Designing an antibody Fv against an archaeal DUF2769 protein

The target is a DUF2769 domain-containing protein from Archaea, and the sequence used may be one domain of it.

Target sequence: MPEEMSPEEMEQKKEMVISMCICPSCPSWVECGEKGGYCFPTIGKSDCINEESGCICGGCPVTEEMGLTNVYYCTRGSEKEQLGK

The binder is an antibody Fv, starting from: VH: DVQLQESGPSLVKPSQTLSLTCSVTGDSVKNGLWSWIRKFPGNRLEYMGYVDEDGRAYYNPSLKSRISITRDTSKNQYYLDLNSVTTEDTATYYCANFMLGYWGQGTLVTVSA VL: DIVLTQSPATLSVTPGNSVSLSCRASQSVYINLHWYQQKSHESPRLLIKYASTLESGIPSRFSGSGSGTDFTLSINSVETEDFGMYFCQQSRVHPFTFGGGTKLEIK

The two are predicted to dock like this:
């Protein structure tokens, strides 16, 4: 089980994820002012991306860094949300 | 360790299709995203495209409909086809993983009459 | 496409001296900027990933800095094995693009 993070630690990790994010290069990406990071628990699924037109999450550095196991976070929700199903 | 190696012809005539193979060892082609890159004379590098984990390919718009990237998971290989080549397609071609941490040795392809 | 402009085009240096190479992006790539070395007849070799993270096995005399649009690769006390081409590459927006390169050569 991951360690519980403080709200401040959570926000710092969120900012790091957004900085490393390659979602804007994804075939499913829709430009709507979002910054990506849909895999992260406090971001979750996109309000703008509705079609699964290809996924690069398996090659994303955040996947390796955070040990992520799912795909299509943009349409299906964060890692935590998908594992909760 | 992951290793990639390009193979194919070194000379292709204008208007023909350039076809290259990348052989991958140390990982399964099914388990990743895999890229083609080329380097022109004069040291200009161009990212050509990739094939994803579902076997779908995504291409640099500069190559439009001339490019095809495919894979064969049973042979642990993926491929580049570039149609209707001209002398401007003369370059060293590299295969690499998606984020370009592992590269093949590169193969020079000359397009000449 | 995001254009990466590298400067200078050529940098002549005496071994033992330090140098800095510049890469400027036409729009923000956040920290999705990577540095490669390519020696004659070799494939590119990843040096720095995500602007400042040293790739495993790369000597600590290499370092990277910057974010957004302005990035620097620094080589402290250049060694003779460091001569060759250096490229930056962005992975924020498809298609990924490379800079035009800086040639590091012996003075």
């Amino acid at each position: 089980m991951p360690e519980e993070m403080s709200p401040e630690e959570m926000e710092q990790k969120k900012e790091m994820v957004i900085s490393m994010c390659i979602c804007p290069s994804c075939p499913s990406w829709v430009e709507c002012g979002e910054k990506g990071g849909y895999c992260f628990p406090t971001i979750g699924k996109s309000d703008c991306i509705n079609e699964e037109s290809g996924c690069i999450c398996g090659g994303c550095p955040v996947t390796e860094e955070m040990g992520l196991t799912n795909v299509y976070y943009c349409t299906r929700g964060s890692e935590k949300e998908q594992l909760g199903k | 360790d992951v290793q990639l190696q390009e193979s194919g012809p070194s000379l292709v005539k204008p208007s023909q299709t350039l076809s290259l193979t990348c052989s991958v060892t140390g990982d399964s082609v099914k388990n990743g995203l895999w890229s083609w890159i080329r380097k022109f004379p004069g040291n200009r590098l161009e990212y050509m495209g990739y094939v994803d984990e579902d076997g779908r390919a995504y291409y640099n718009p500069s190559l439009k409909s001339r490019i095809s990237i495919t894979r064969d998971t049973s042979k642990n290989q993926y491929y580049l086809d570039l149609n209707s080549v001209t002398t401007e397609d003369t370059a060293t071609y590299y295969c690499a993983n998606f984020m370009l941490g592992y590269w093949g040795q590169g193969t020079l392809v000359t397009v000449s009459a | 496409d995001i254009v990466l402009t590298q400067s200078p085009a050529t940098l002549s240096v005496t071994p033992g001296n330090s140098v800095s190479l510049s890469c400027r992006a036409s729009q923000s790539v956040y920290i999705n900027l990577h540095w490669y070395q390519q020696k004659s007849h070799e494939s590119p070799r990843l040096l720095i990933k995500y602007a400042s993270t040293l790739e495993s096995g790369i000597p600590s005399r290499f370092s990277g800095s910057g974010s957004g649009t302005d990035f620097t690769l620094s080589i402290n006390s250049v060694e003779t094995e460091d001569f060759g081409m250096y490229f930056c590459q962005q992975s924020r927006v498809h298609p990924f693009t490379f800079g035009g390169g800086t040639k590091l050569e012996i003075k």

The site spans the target's largely helical stretch from M16 to P27, a loop from E52 to I56, and helical residues from G58 to E65, along with K35 and Y72. Binder residues are marked VH or VL, and unmarked residues are the target's. Numbering is sequential along each chain and follows no antibody scheme. All structures and changes in binding here are computed, not measured. Each step edits the incumbent, the best design so far.

1. Should I expect VH E to Y at position 53, VH F to L at position 98 and VL N to I at position 32 to boost binding? Prediction: No, expect a steep decline, so the starting design stays. In that design, VH F98 rests against I22, I56 and G59, VH E53 grazes G58, and VL N32 touches M20 and hydrogen-bonds to the C21 backbone. An isoleucine side chain cannot make that bond, and leucine is smaller than phenylalanine. Either could matter, but the variant cannot be placed reliably on the target.

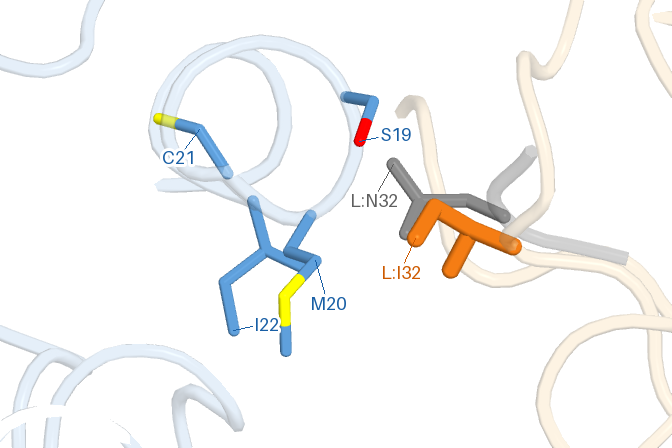
VL N to I at position 32 beside S19, M20, C21 and I22, with the old side chain gray, the new one orange and target residues blue. Each close-up shows one of several predicted models, with close polar atoms joined by dashes; the text goes by what most predictions agree on, which may be fewer bonds.

2. Is binding lost with VL S to Y at position 91 and VL F to W at position 96? Prediction: No, it's gained, and both edits carry forward. The old residues hardly reach the target. Now VL Y91 lies against I22, while VL W96 presses on S25 and hydrogen-bonds to it, which a phenylalanine side chain cannot do. Together the larger rings seem to fill spare room, outweighing the lost bond between VL N32 and C21.

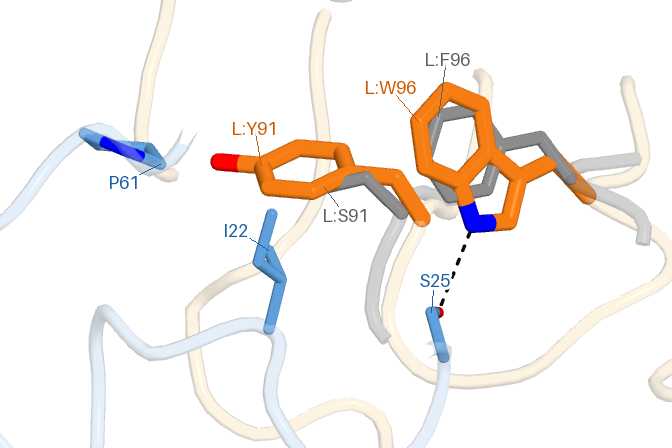
VL S to Y at position 91 and F to W at position 96, with I22, S25 and P61.

3. What are VL N to Q at position 32, VL Y to W at position 50 and VL W to Y at position 96 likely to do to binding? Prediction: Likely diminish it greatly, so the incumbent stands. There, VL N32 bonds to the backbone of S19 and M20, VL Y50 covers M20 and P61, and VL W96 bonds to S25. No trustworthy pose emerges for the variant. Each swap stays within a chemical family, which suggests that exact length or shape matters somewhere among them.

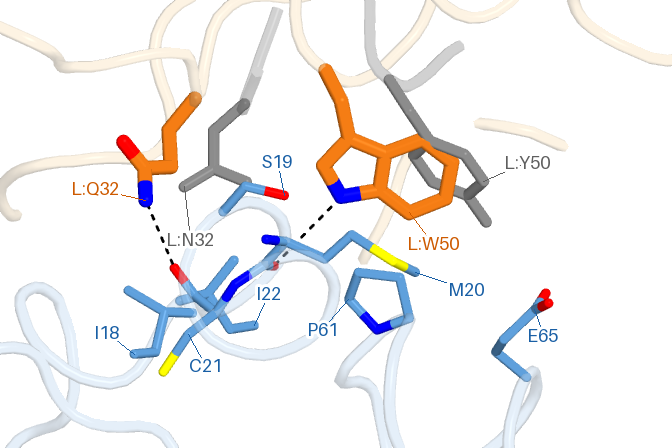
VL Y to W at position 50 and N to Q at position 32, near S19, M20, P61 and E65.

4. Would VL Y to L at position 30 and VL H to V at position 94 leave the Fv binding any differently from the incumbent? Prediction: Yes, more strongly, and both are kept. VL L30 only brushes I18 and S19, where tyrosine leans on S19, and VL V94 meets S25 as histidine does. These local contacts do not explain the gain. It may arise elsewhere, since VH Y58 recovers its starting contact with P27 and its bond to the S53 backbone.

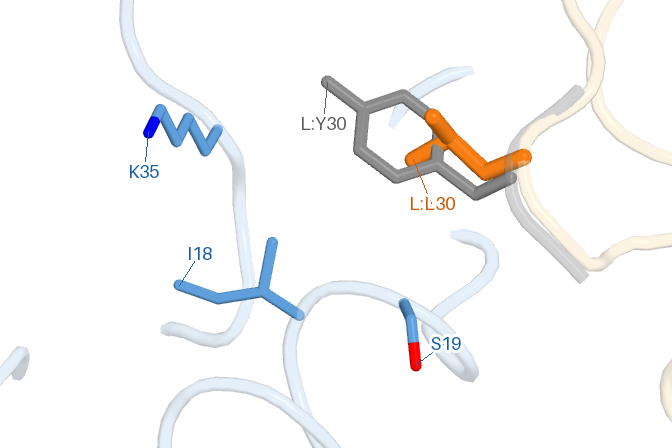
VL Y to L at position 30, with I18, S19 and K35.

5. May I ask whether VH R to Y at position 56 and VL Y to W at position 91 are bad news for binding? Prediction: Yes, very bad news, and neither is kept. In the incumbent, VH R56 skims E52, S53, G54 and Y72, while VL Y91 sits against I22 and bonds to S25 through its own backbone. The variant has no dependable placement. Tryptophan may be too bulky beside I22, though losing the arginine could also be responsible.

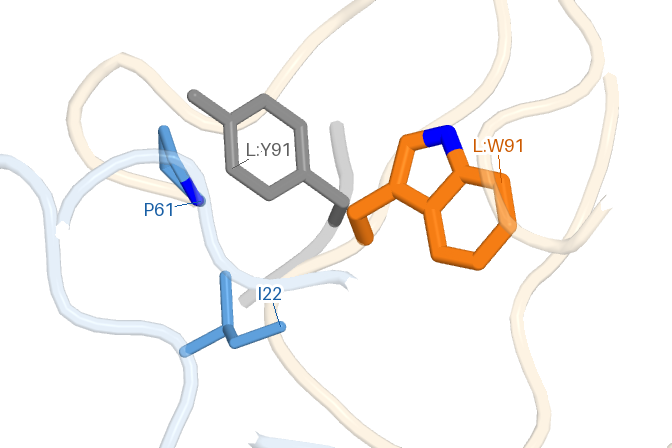
VL Y to W at position 91, with I22 and P61.

6. Could VH L to F at position 33 and VL R to Q at position 92 weaken the interaction? Prediction: Yes, they likely weaken it severely, and the incumbent remains. VH L33 fits against I56 and G58, and VL R92 lies along P24 with its backbone bonded to S25. Where their replacements sit is uncertain. A rigid ring may fit less easily than leucine, or glutamine may cover less of P24.

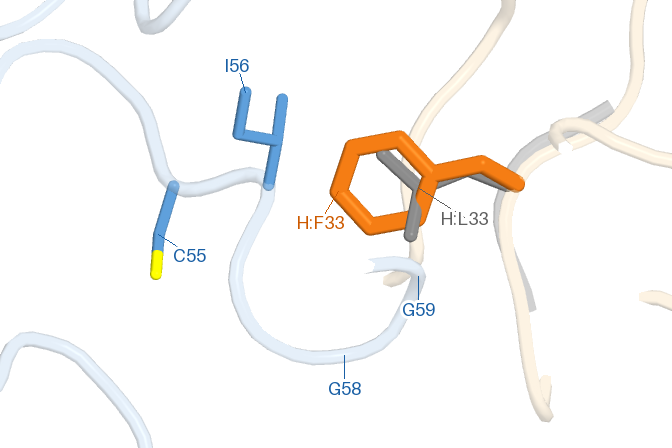
VH L to F at position 33, with the variant laid onto the earlier design's pose beside C55, I56, G58 and G59.

7. Should I expect a boost from VH Y to L at position 50, VH F to Y at position 98 and VL V to K at position 93? Prediction: No, expect a large decline, and the edits are dropped. The incumbent's VH Y50 and VH F98 both contact I56, while VL V93 scarcely meets S25. Removing one ring and adding a hydroxyl to the other could disturb the nonpolar packing around I56, but there is no convincing pose to confirm it.

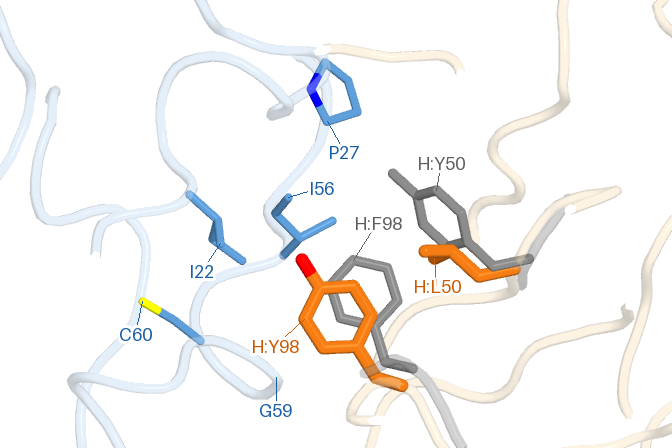
VH F to Y at position 98 and Y to L at position 50, near I22, P27, I56 and G59.

8. Is binding lost with VH Y to F at position 58, VL L to Y at position 30 and VL V to Y at position 93? Prediction: No, it's gained, and this becomes the incumbent. VH F58 keeps the contact with P27 but, lacking a hydroxyl, gives up the S53 bond. VL Y30 again leans on S19, and VL Y93 reaches P24, whose ring is a natural partner for an aromatic. VL R92 also gains bonds to the backbone of I18 and S25. The added VL contacts plausibly outweigh the lost bond.

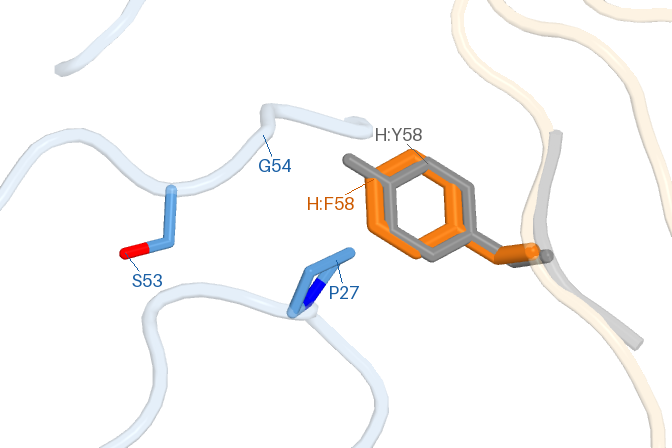
VH Y to F at position 58, with P27, S53 and G54.

9. What are VH F to Q at position 98 and VL Y to M at position 50 likely to do to binding? Prediction: Likely diminish it sharply, so neither carries forward. VH F98 spans I22, I56 and G59, and VL Y50 now covers M20, P61 and E65, hydrogen-bonding to the last. The variant's position is unresolved, but polar glutamine seems a poor match for the isoleucines, and methionine has no hydroxyl to offer E65.

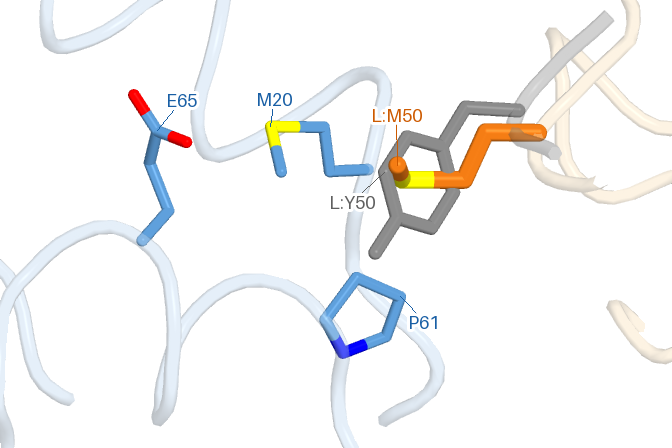
VL Y to M at position 50, with M20, P61 and E65.

10. Would VH L to Y at position 33, VH F to I at position 58 and VL Y to T at position 93 make the Fv bind any differently? Prediction: Yes, more weakly, and the incumbent holds. VH Y33 retains I56 and G58 while adding G59 and a bond to the C55 backbone, and VH I58 still meets P27. However, VL T93 gives up P24 and only grazes S25, and VL Y50 stops packing against E65. Those losses may cost more than the new bond brings.

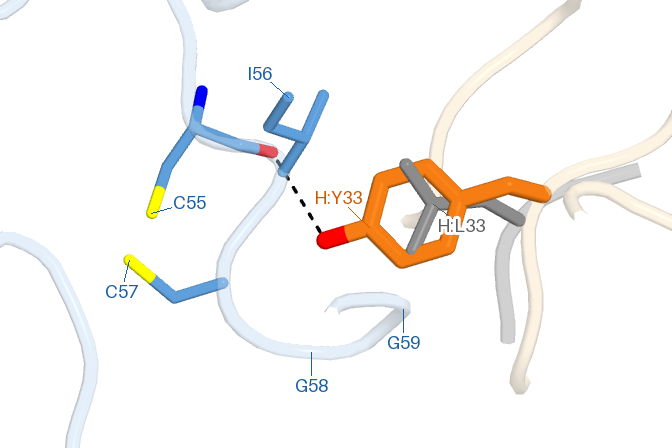
VH L to Y at position 33, with the target's C55 through G59.

11. May I ask whether VH D to R at position 52 and VH E to L at position 53 are bad news for binding? Prediction: Yes, it suffers greatly, and both are discarded. VH D52 only brushes G54 and C55, as VH E53 does G58. Such faint contacts do not explain the drop, and the variant yields no reliable structure of the complex. Arginine's bulk or the shift in charge might be involved.

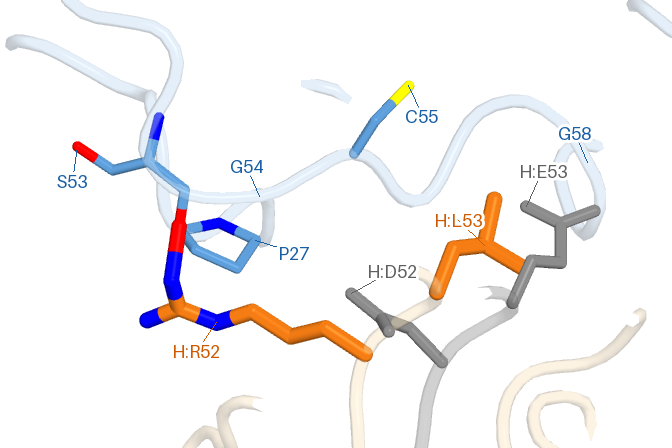
VH D to R at position 52 and E to L at position 53, near G54, C55 and G58.

12. Could VH D to S at position 52 and VL V to N at position 94 weaken the interaction? Prediction: Unlikely; it should stay similar, and the incumbent is retained. VH S52 loses aspartate's light touch on the target. VL N94 meets S25 as valine does and adds a bond to its backbone. That bond may merely repay the cost of taking an amide out of water, or the edits may offset each other.

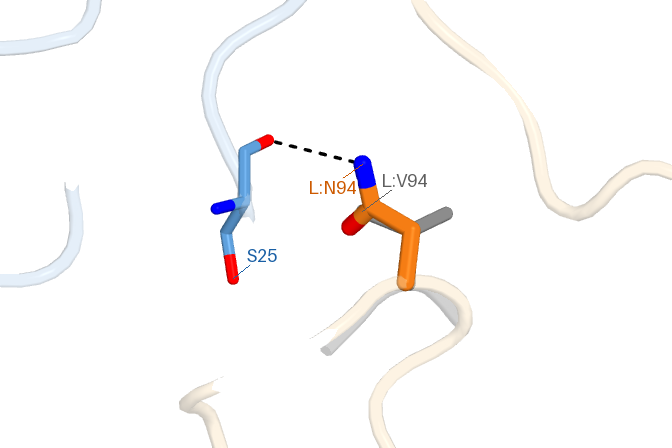
VL V to N at position 94, with S25.

13. Should I expect VH D to T at position 52, VL Y to M at position 30 and VL I to L at position 31 to boost binding? Prediction: Yes, a boost is likely, and all three are adopted. VH T52 stays marginal near C55, and VL M30 keeps the contact with S19. VL L31 lets go of M20 but stays on S19, adding a backbone-to-backbone bond there. Elsewhere, VH F58 reaches G54, VL N32 trades its S19 bond for one to C21, and VL R92 loses its I18 bond. The VL loop may sit better against the helix, though no single edit can be credited.

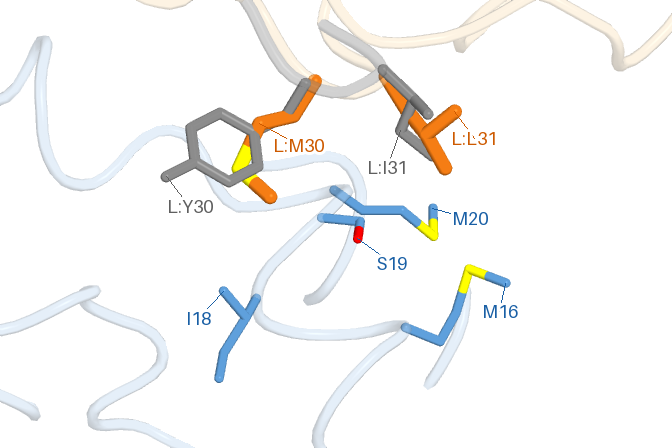
VL I to L at position 31 and Y to M at position 30, with M16, I18, S19 and M20.

14. Is binding lost with VH Y to M at position 50, VH F to W at position 98 and VL M to I at position 30? Prediction: Yes, it declines steeply, and the incumbent stays. The edits replace the rings against I56 and the methionine on S19, and no credible pose results. Every variant altering VH F98 fares far worse, hinting at a close fit among I22, I56 and G59, although each carries other edits too.

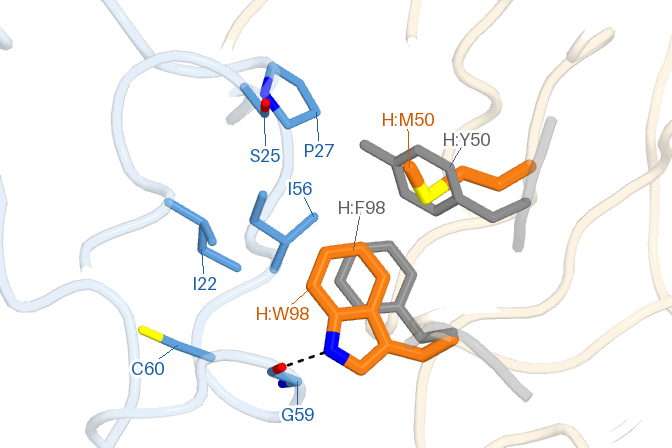
VH F to W at position 98 and Y to M at position 50, near I22, P27, I56 and G59.

15. What are VH L to A at position 33 and VH F to Y at position 58 likely to do to binding? Prediction: Likely diminish it greatly, so neither is kept. VH A33 loses leucine's hold on I56 and G58, and VH Y58 loses P27 and G54. The interface appears to shift: VH Y50 and VH T52 meet P27, VH Y50 bonds to the S25 backbone, and the bonds from VL N32 to C21 and VL Y50 to E65 disappear. Earlier incumbents accommodate VH Y58, so the small alanine is the likelier cause.

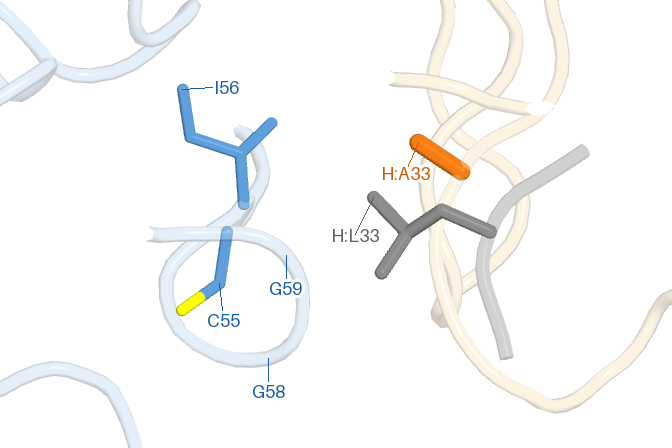
VH L to A at position 33, with C55, I56, G58 and G59.

Which design comes out best? The one from step 13, which has a confidently modelled interface and is predicted to bind far better than the start. Its changed residues are VH T52 and F58, and VL M30, L31, Y91, Y93, V94 and W96.

Final sequence: VH: DVQLQESGPSLVKPSQTLSLTCSVTGDSVKNGLWSWIRKFPGNRLEYMGYVTEDGRAFYNPSLKSRISITRDTSKNQYYLDLNSVTTEDTATYYCANFMLGYWGQGTLVTVSA VL: DIVLTQSPATLSVTPGNSVSLSCRASQSVMLNLHWYQQKSHESPRLLIKYASTLESGIPSRFSGSGSGTDFTLSINSVETEDFGMYFCQQYRYVPWTFGGGTKLEIK

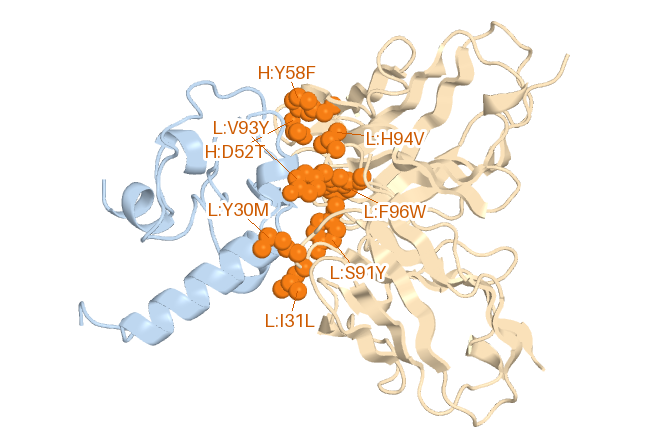
The whole final complex, with the target pale blue, the binder pale orange and side chains that differ from the start as orange spheres.

What does this target want from a binder? Because the edits come in groups, preferences at single positions are inferences. Around I22, I56, G58 and G59, the predictions favor closely fitted hydrophobic and aromatic side chains: VH L33, VH Y50, VH F98 and VL Y91. Along P24, S25 and P27, they favor rings at VL Y93, VL W96 and VH F58, with VL R92 lying on P24 and bonding to the target's backbone. Near S19 to C21, they favor leucine at VL 31 and the short amide of VL N32, with VL Y50 covering M20 and P61 and bonding to E65.

VL positions 30 and 94 accept varied side chains, and VH position 52 accepts small polar ones. The predictions argue against resizing VH L33 or VH F98, replacing VL N32 or the tyrosine at position 50 of either chain, and pairing arginine at VH 52 with leucine at VH 53. They also caution against giving up established packing for an extra hydrogen bond.